Interviewer: The target is a BrnT family toxin from Pseudomonadota: MDIEYDPAKDLANLAKHGLSLARAAELDVRAYIADDRFSEPRFRLYGYIDGEACCVAGTMRGETIRVISLRRAHAKEMRRYV

The starting antibody Fv, with heavy (HC) and light (LC) chains each numbered sequentially, is: VH: DVQLQESGPGLVKPSQSLSLTCSVTGYQITDSGSQNWIRQFPGNKLEWMGYISRSGYIRYNPSLKNRVSITRDTSKNQFFLKLNSVTAEDTARYYCTRDRSRKTYWGQGTLVTVSA VL: DIVMTQSQKFMSTSVGDRVSITCKASQNFGFFRAWYQQKPGQSPKLLIYSADKLYTGVPDRFTGSGSGTDFTLTINNMKSEDLADYFCQQHGFNPKTFGAGTKLELK

Co-folded model of the target and the binder:
């Protein structure tokens, strides 16, 4: 999937989670959770990167996904949403 | 202009492997997007078989139960499909496609018949 | 797997009609929905991407609409060149999946 991200947020995400936001393009998406509480629509995507359960938080910017964060997903999240 | 062209044998015997090549012009397979194989059965049912991403990351349809292999040669700007242990139920028109920015570009398709 | 259901396999129509083709997805994934047109001997052609965005060169008599799990391709002022098979697709979840198709025919 086509993505974009803020380089400063990428560095922060790498420091915090050990994952570059660029890896979000590799997500094998299994679930989509919309979040309509914000003026800009946000969502979470759950799936797998190299067999690891992951969660991408993002929003739509034109034809691309703007990636806000990428982290490993907890087992209970995967059971609930996937 | 983006063009994808399938090539390979049109007739394959049962229990053998089906091998196809997709030759690409108008973009590099290392550009953004993903390279996919899709087949269409008699009766028009469409089945996504898998993709290889720009970085070489691969995903397969689980329905193919590890019979499928997708590879590429970036120096020739080509990607490939191999389907093992074919039966008559694998008779279909095989398409290579590119997904980019939520759009899909299709090749012309090539018919592969599996028959003794 | 996300099941895409096109409940109408065939639709009879006339030139000038407004035609609506429906598709239900077994789960919501709104941004990665597409509609294709396919004529005999041709590859599928993209009409609508991202649920409601018109692909380049597609006449504006084609519209995509819907939300959640239900979406619709509408053809306003049906023309003879619109007689074809129409498929919905989701390509957000793996495996990517297609509807079984709807064939438009003349009355």
């Amino acid at each position: 999937m086509d993505i974009e991200y803020d380089p400063a947020k990428d560095l922060a995400n790498l420091a915090k989670h050990g994952l570059s936001l660029a890896r979000a393009a590799e997500l094998d998406v299994r679930a989509y959770i919309a979040d309509d509480r914000f003026s800009e629509p946000r969502f979470r995507l759950y799936g797998y990167i190299d067999g690891e359960a992951c969660c991408v938080a993002g929003t739509m910017r034109g034809e691309t996904i703007r990636v806000i964060s990428l982290r490993r997903a907890h087992a209970k999240e995967m059971r609930r949403y996937v | 202009d983006v063009q994808l062209q399938e090539s390979g044998p049109g007739l394959v015997k049962p229990s053998q492997s089906l091998s196809l090549t997709c030759s690409v012009t108008g973009y590099q397979i290392t550009d953004s997007g993903s390279q996919n194989w899709i087949r269409q059965f008699p009766g028009n049912k469409l089945e996504w078989m898998g993709y290889i991403s720009r970085s070489g990351y691969i995903r397969y349809n689980p329905s193919l139960k590890n019979r499928v292999s997708i590879t590429r040669d970036t120096s020739k700007n080509q990607f490939f499909l191999k389907l093992n242990s074919v039966t008559a139920e694998d008779t279909a028109r095989y398409y290579c496609t590119r997904d980019r920015s939520r759009k899909t570009y299709w090749g012309q398709g090539t018919l592969v018949t599996v028959s003794a | 797997d996300i099941v895409m259901t096109q409940s109408q396999k065939f639709m009879s129509t006339s030139v000038g009609d407004r035609v609506s083709i429906t598709c239900k997805a077994s789960q919501n994934f709104g941004f990665f929905r597409a509609w294709y047109q396919q004529k005999p001997g041709q590859s599928p052609k993209l009409l609508i991407y991202s649920a409601d965005k018109l692909y380049t060169g597609v006449p504006d008599r084609f519209t995509g609409s819907g939300s959640g799990t239900d979406f619709t391709l509408t053809i306003n002022n049906m023309k003879s060149e619109d007689l074809a098979d129409y498929f919905c697709q989701q390509h957000g979840f793996n495996p990517k999946t297609f509807g079984a198709g709807t064939k438009l025919e003349l009355k």

Designer: Every structure and outcome here is a computed prediction, with no binding measurements behind it.

Interviewer: Does the LC G92L variant retain less predicted affinity than the starting design?

Designer: No, it holds far more. The start has no reliable docked position, whereas this variant settles with the leucine, in CDR-L3, against target strand residues V29, Y32 and L45. Glycine offers that hydrophobic patch no side chain, so leucine probably supplies an anchor. This becomes the working design.

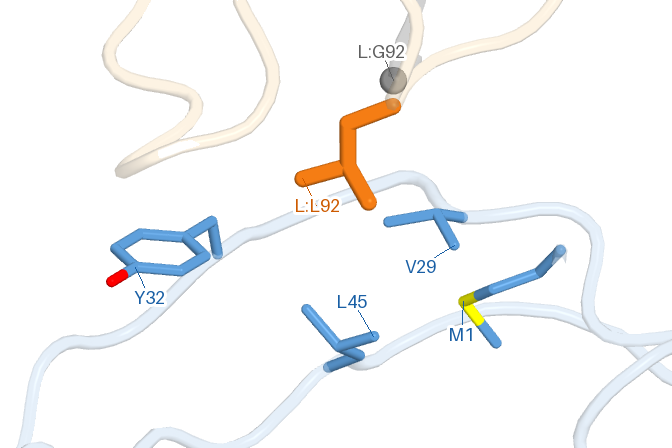
LC G92L beside target V29, Y32 and L45, with old side chains gray, new ones orange and target residues blue. Only one of the repeated predictions is pictured each time, with dashes for its possible hydrogen bonds; the text follows the consensus of the predictions, so the two can differ.

Interviewer: Does HC S32G/S101R/R102G with LC L92T weaken binding?

Designer: No, predicted binding looks about the same. LC T92 only grazes target V29, and HC G102 gives up the arginine's hydrogen bonds to the backbone of target G62 and E63. Meanwhile HC R100 gains a salt bridge to target D2, and HC Y57 a hydrogen bond to target E26. Gains may offset losses, and the working design stays.

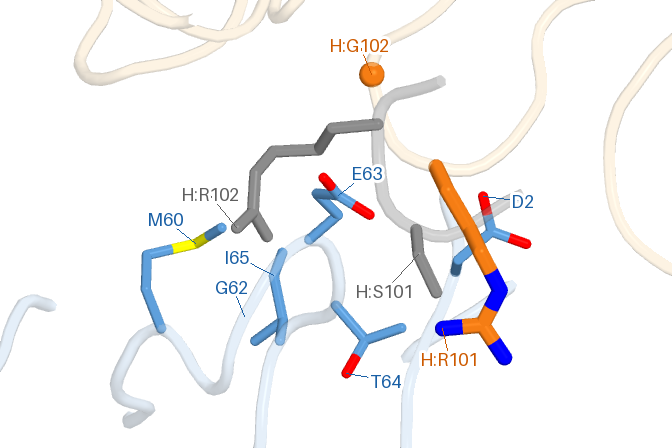
HC S101R/R102G near target D2, G62, E63 and T64.

Interviewer: Is HC G33S with LC F32Y likely to strengthen binding?

Designer: No, it probably weakens it. HC position 33 makes no lasting contact either way, and the tyrosine in CDR-L1 still meets target I65. However, LC L92 leaves target L45, and HC R59 approaches the similarly charged target R30. The added hydroxyl may suit this greasy surface poorly, though neither substitution is isolated. Both are dropped.

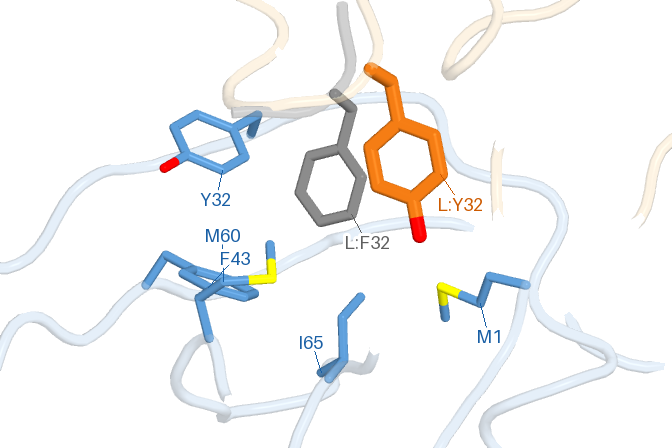
LC F32Y near target Y32, F43, M60 and I65.

Interviewer: Is HC R102D with LC F31R/F32I/L92F harmful or helpful?

Designer: Very harmful, apparently: the prediction no longer places the antibody reliably. Side chains that covered target M60, I65 and the V29 patch all change together, and an acid replaces the arginine beside target E63. Repulsion and disrupted hydrophobic fit are both plausible, and nothing is kept.

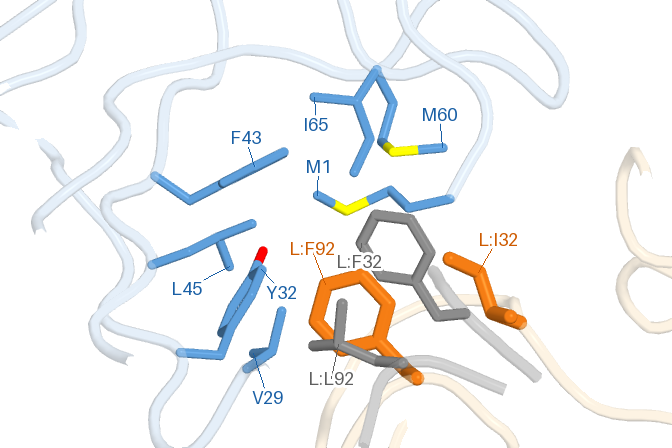
LC L92F/F32I with target V29, Y32, L45 and I65.

Interviewer: Does the LC Y49F/L92S variant retain less affinity than the working design?

Designer: Yes, far less is predicted, and the docking again becomes uncertain. LC framework residue 49 loses the hydroxyl that bonded to target E63, while serine is small and polar for the patch leucine covered. Either could matter, so both are discarded.

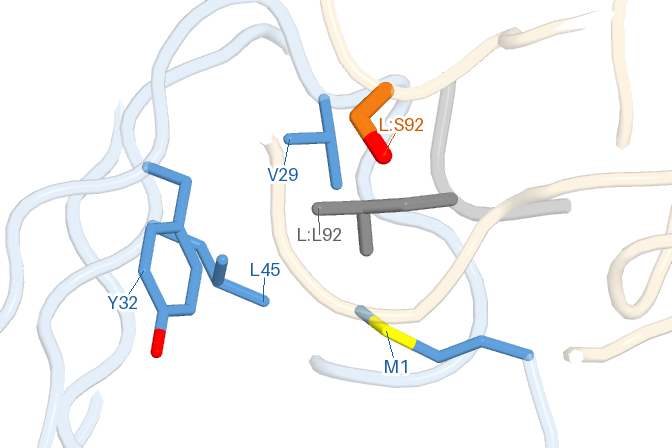
LC L92S with target V29, Y32 and L45.

Interviewer: Does LC F31Y weaken binding?

Designer: No, modelled binding looks unaffected. The ring still rests on target M60 and now reaches target P41, while HC Y57 slips off target E26. This CDR-L1 position seems to tolerate a hydroxyl without profiting from it, so phenylalanine stays.

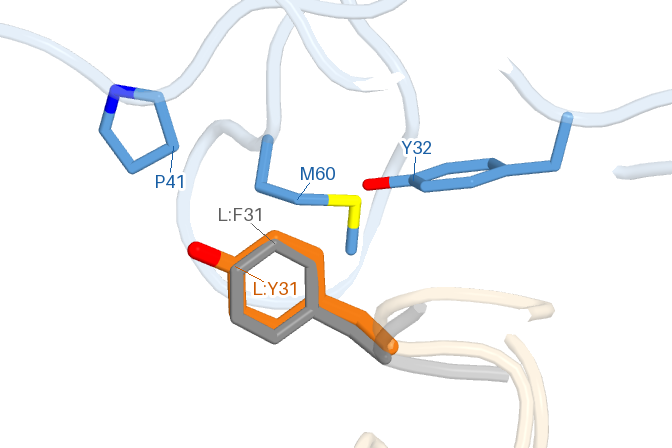
LC F31Y near target P41 and M60.

Interviewer: Is LC Q27W/N28Q/Y49N/N94D likely to strengthen binding?

Designer: No, it probably weakens it. LC W27 loses the glutamine's hydrogen bond to the target R30 backbone, and LC N49 touches target E63 without the tyrosine's hydrogen bond. LC D94 also puts an acid where asparagine brushed the acidic target D28. The lost polar partners may explain it, and the variant is set aside.

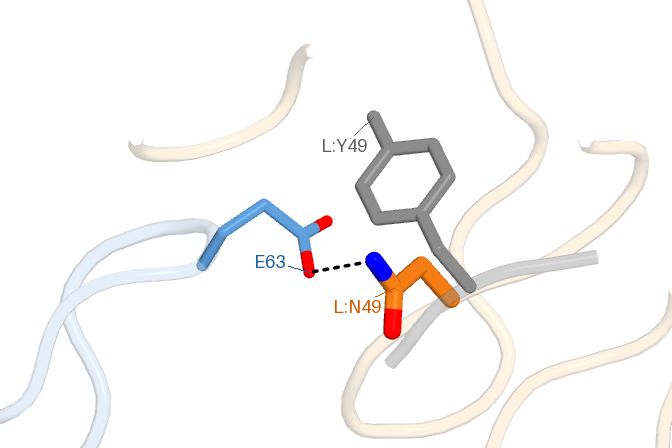
LC Y49N beside target E63.

Interviewer: Is HC R102G on its own harmful or helpful?

Designer: Helpful, apparently, in the prediction. Glycine abandons the arginine's bonds to the target G62 and E63 backbone, but its CDR-H3 neighbors step in. HC R100 forms a salt bridge with target E63, and HC S101 bonds to that residue's backbone. LC F32 also reaches target M60. A smaller, more flexible residue may let the loop seat better. This is the new working design.

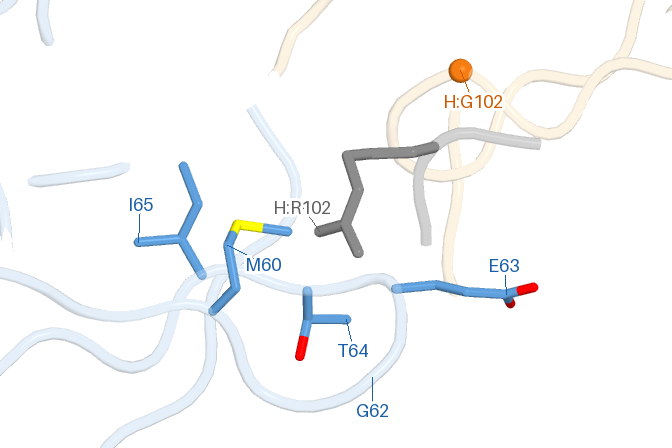
HC R102G near target G62, E63 and T64.

Interviewer: Does the LC F31P variant retain less affinity than that?

Designer: No, it is predicted to retain about the same. Proline keeps target M60 and trades target P41 for Y32, although HC R59 loses its salt bridge to target D28. A compact nonpolar ring seems adequate here, but brings no advantage and is not adopted.

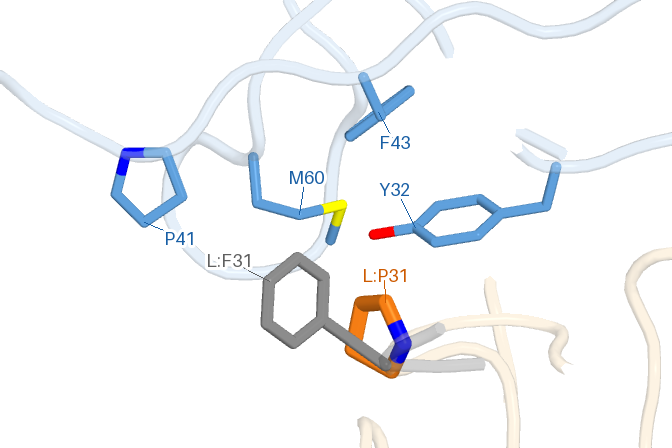
LC F31P among target Y32, P41 and M60.

Interviewer: Does HC R100H with LC F29V weaken binding?

Designer: No, computed binding is essentially unchanged. Histidine forfeits the salt bridge to target E63, but LC Y49 gains a hydrogen bond there, perhaps compensating. LC F29 only skimmed target Y32, so valine has little to lose. The working design stands.

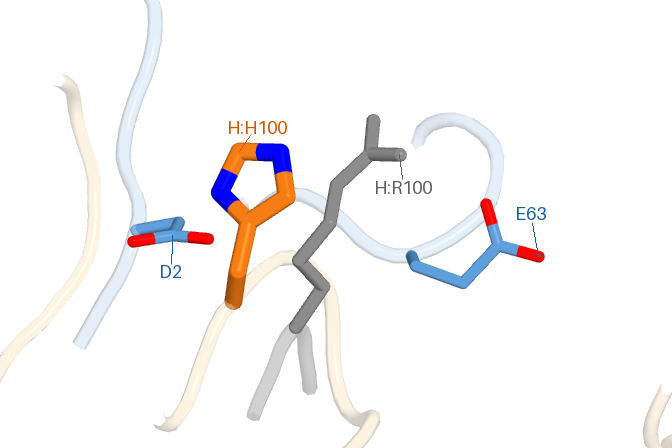
HC R100H with target D2 and E63.

Interviewer: Is HC Y51W/S101A with LC F31G/F32L likely to strengthen binding?

Designer: No, it probably weakens it greatly. The two LC phenylalanines covered target Y32, P41, F43, M60 and I65, and their replacements hardly reach the target. The antibody shifts, HC W51 meets target D28, and HC R100 and K103 lose their salt bridges to target E63. Removing both rings is a plausible cause, though the HC substitutions may contribute. None is kept.

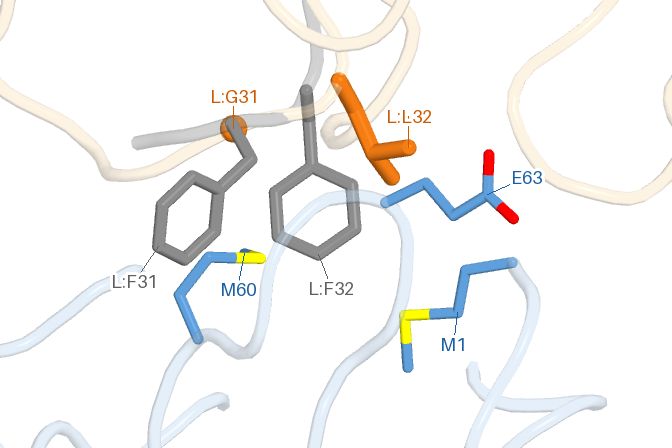
LC F32L/F31G near target M1, M60 and E63, with the old binder overlaid on the new pose.

Interviewer: Is HC Y57F with LC F93L harmful or helpful?

Designer: Helpful, according to the prediction. HC F57, in CDR-H2, still lies against target helix residue E26, and LC L93 covers target V29, R30 and A31 as phenylalanine did. Elsewhere, HC S101 and LC Y49 gain hydrogen bonds to target D2 and E63 respectively, while HC R100 loses its salt bridge. The contacts don't reveal which substitution helps, and both enter the working design.

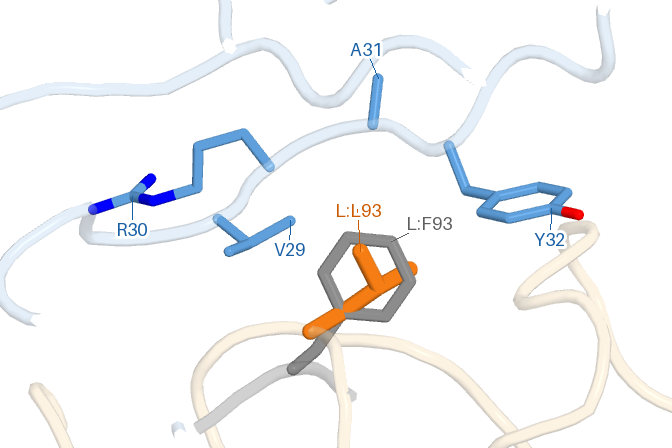
LC F93L along target V29, R30 and A31.

Interviewer: Does the variant with HC S101N and LC G30F retain less affinity?

Designer: Yes, far less is predicted. Serine held target D2 through both backbone and side chain, and asparagine does neither. LC F30 adds bulk with hardly any contact, while LC Q27 and N28 let go of target R30 and Y32. Both loops may be disturbed, and the pair is dropped.

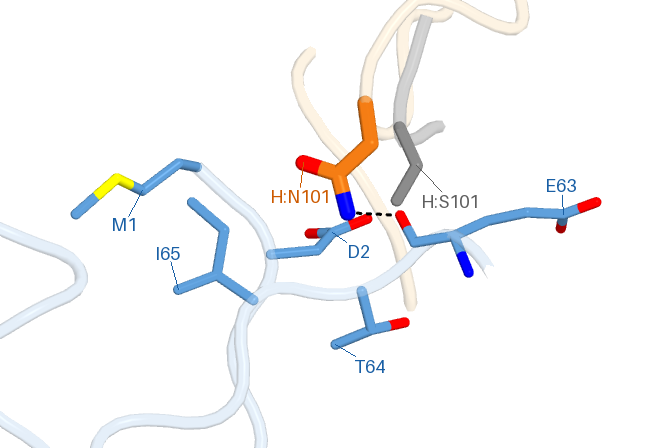
HC S101N near target D2 and E63.

Interviewer: Does HC F57H/R59K with LC F32V/N94I weaken binding?

Designer: Yes, predicted binding falls sharply. HC H57 and K59 both engage target D28, but the lysine lacks arginine's bonds to the target E26 and L27 backbone and sits near the positive target R30. LC I94 keeps the backbone pairing with target V29 but cannot hydrogen-bond to D28 through its side chain. LC V32 falls away from target M60 and I65. The losses probably outweigh the gains, so nothing carries forward.

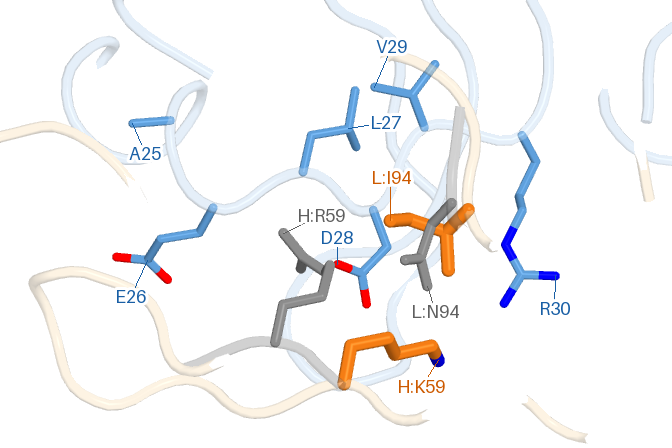
HC R59K and LC N94I along target E26, L27, D28, V29 and R30.

Interviewer: Is LC F32M alone likely to strengthen binding?

Designer: No, it probably weakens it. Methionine does not hold the ring's contacts with target M60 and I65, and LC L92 loses target V29 and L45. LC F31 reaches target F43, but that seems insufficient. The working design is unchanged.

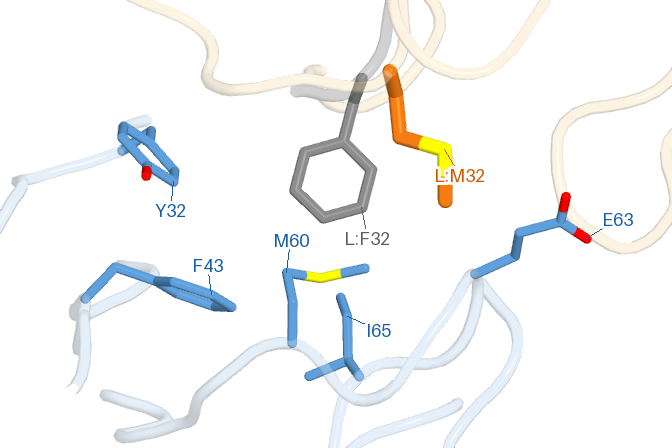
LC F32M near target F43, M60 and I65.

Interviewer: Is HC S34D/S53N with LC F32M/K96S harmful or helpful?

Designer: Helpful, apparently, as modelled. HC D34 in CDR-H1 gains a hydrogen bond to the backbone of target M1, as does the unchanged HC Y51. HC N53 just brushes target A25, and LC M32 and S96 make no lasting contact, while LC F31 spreads onto target Y32 and F43. Since methionine alone hurt, the other substitutions presumably outweigh or alter its effect, perhaps by securing the target's N-terminus. All four join the working design.

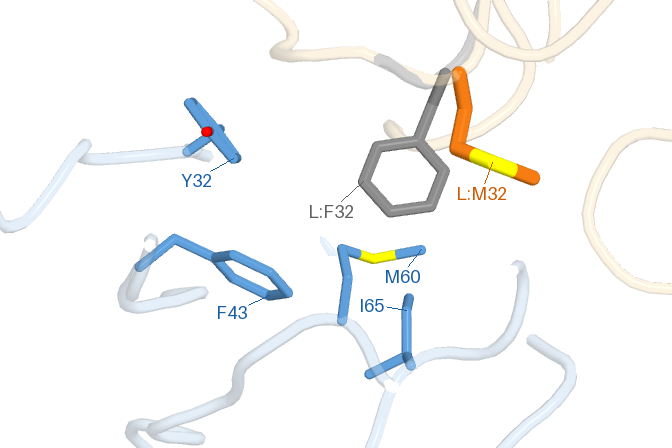
LC F32M with target Y32, F43, M60 and I65.

Interviewer: Does the HC F57L variant retain less affinity than this working design?

Designer: Yes, it is expected to retain less. Leucine still touches target E26, but HC Y51 and S101 lose hydrogen bonds to target M1 and T64, and LC L92 leaves target L45. A flat ring may brace the wider interface better, so phenylalanine remains.

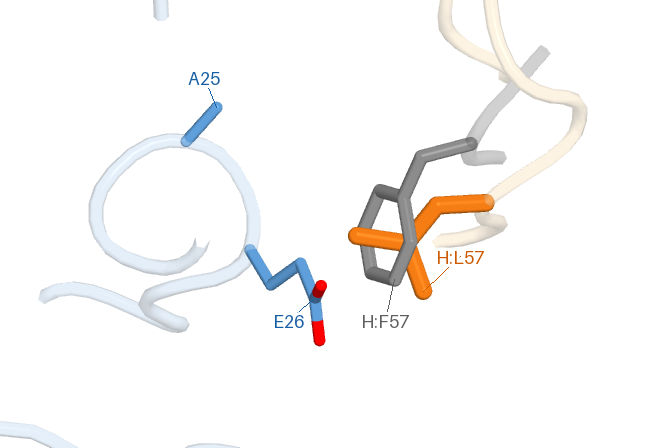
HC F57L beside target A25 and E26.

Interviewer: Does HC S32G weaken binding?

Designer: No, predicted binding looks unaffected. Both residues only graze target D2. HC R100 gains a salt bridge there and HC R54 bonds to the target I3 backbone, yet neither brings a net benefit. Serine stays.

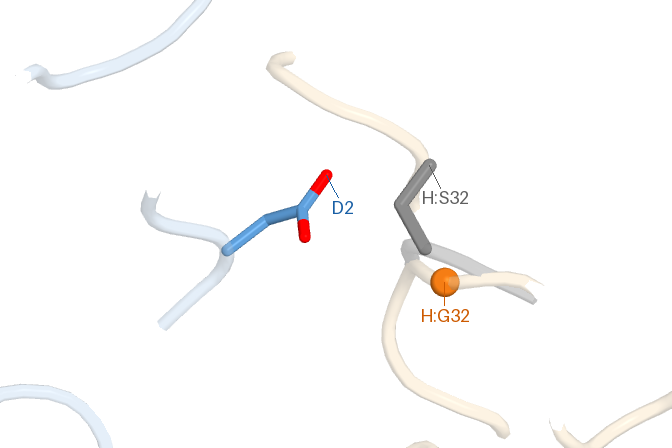
HC S32G near target D2.

Interviewer: Which design comes out best overall?

Designer: The one with HC S34D/S53N/Y57F/R102G and LC F32M/G92L/F93L/K96S. It has a confidently modelled interface and is predicted to bind far better than the start: VH: DVQLQESGPGLVKPSQSLSLTCSVTGYQITDSGDQNWIRQFPGNKLEWMGYINRSGFIRYNPSLKNRVSITRDTSKNQFFLKLNSVTAEDTARYYCTRDRSGKTYWGQGTLVTVSA VL: DIVMTQSQKFMSTSVGDRVSITCKASQNFGFMRAWYQQKPGQSPKLLIYSADKLYTGVPDRFTGSGSGTDFTLTINNMKSEDLADYFCQQHLLNPSTFGAGTKLELK

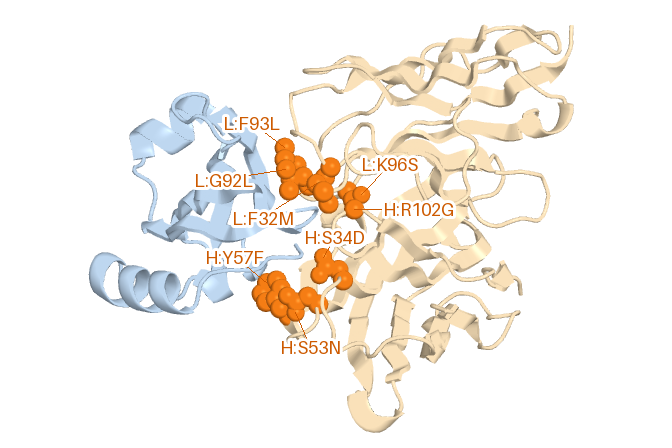
The final complex, with the target pale blue, the binder pale orange and side chains differing from the start as orange spheres.

Interviewer: What does this target want from a binder?

Designer: The predictions favor nonpolar cover for its strands. Leucine at LC 92, the clearest single gain, meets target Y32 and L45. LC L93 lies along target V29 to A31, and LC F31 covers target Y32, F43, M60 and I65, although tyrosine and proline were tolerated there while LC F32 was present.

Around that cover, they favor polar partners for the target's acids and exposed backbone. HC R59 and LC N94 engage target D28, HC K103 and LC Y49 engage target E63, and HC G33, D34, Y51 and S101 hold target M1 and D2. An aromatic ring suits HC 57, against target E26, and glycine suits HC 102.

They generally disfavor small or polar residues at LC 92, removing both CDR-L1 rings at 31 and 32, and stripping hydrogen bonds from target D2, D28 or E63. Those warnings come largely from combined substitutions, so they are less certain than the single ones.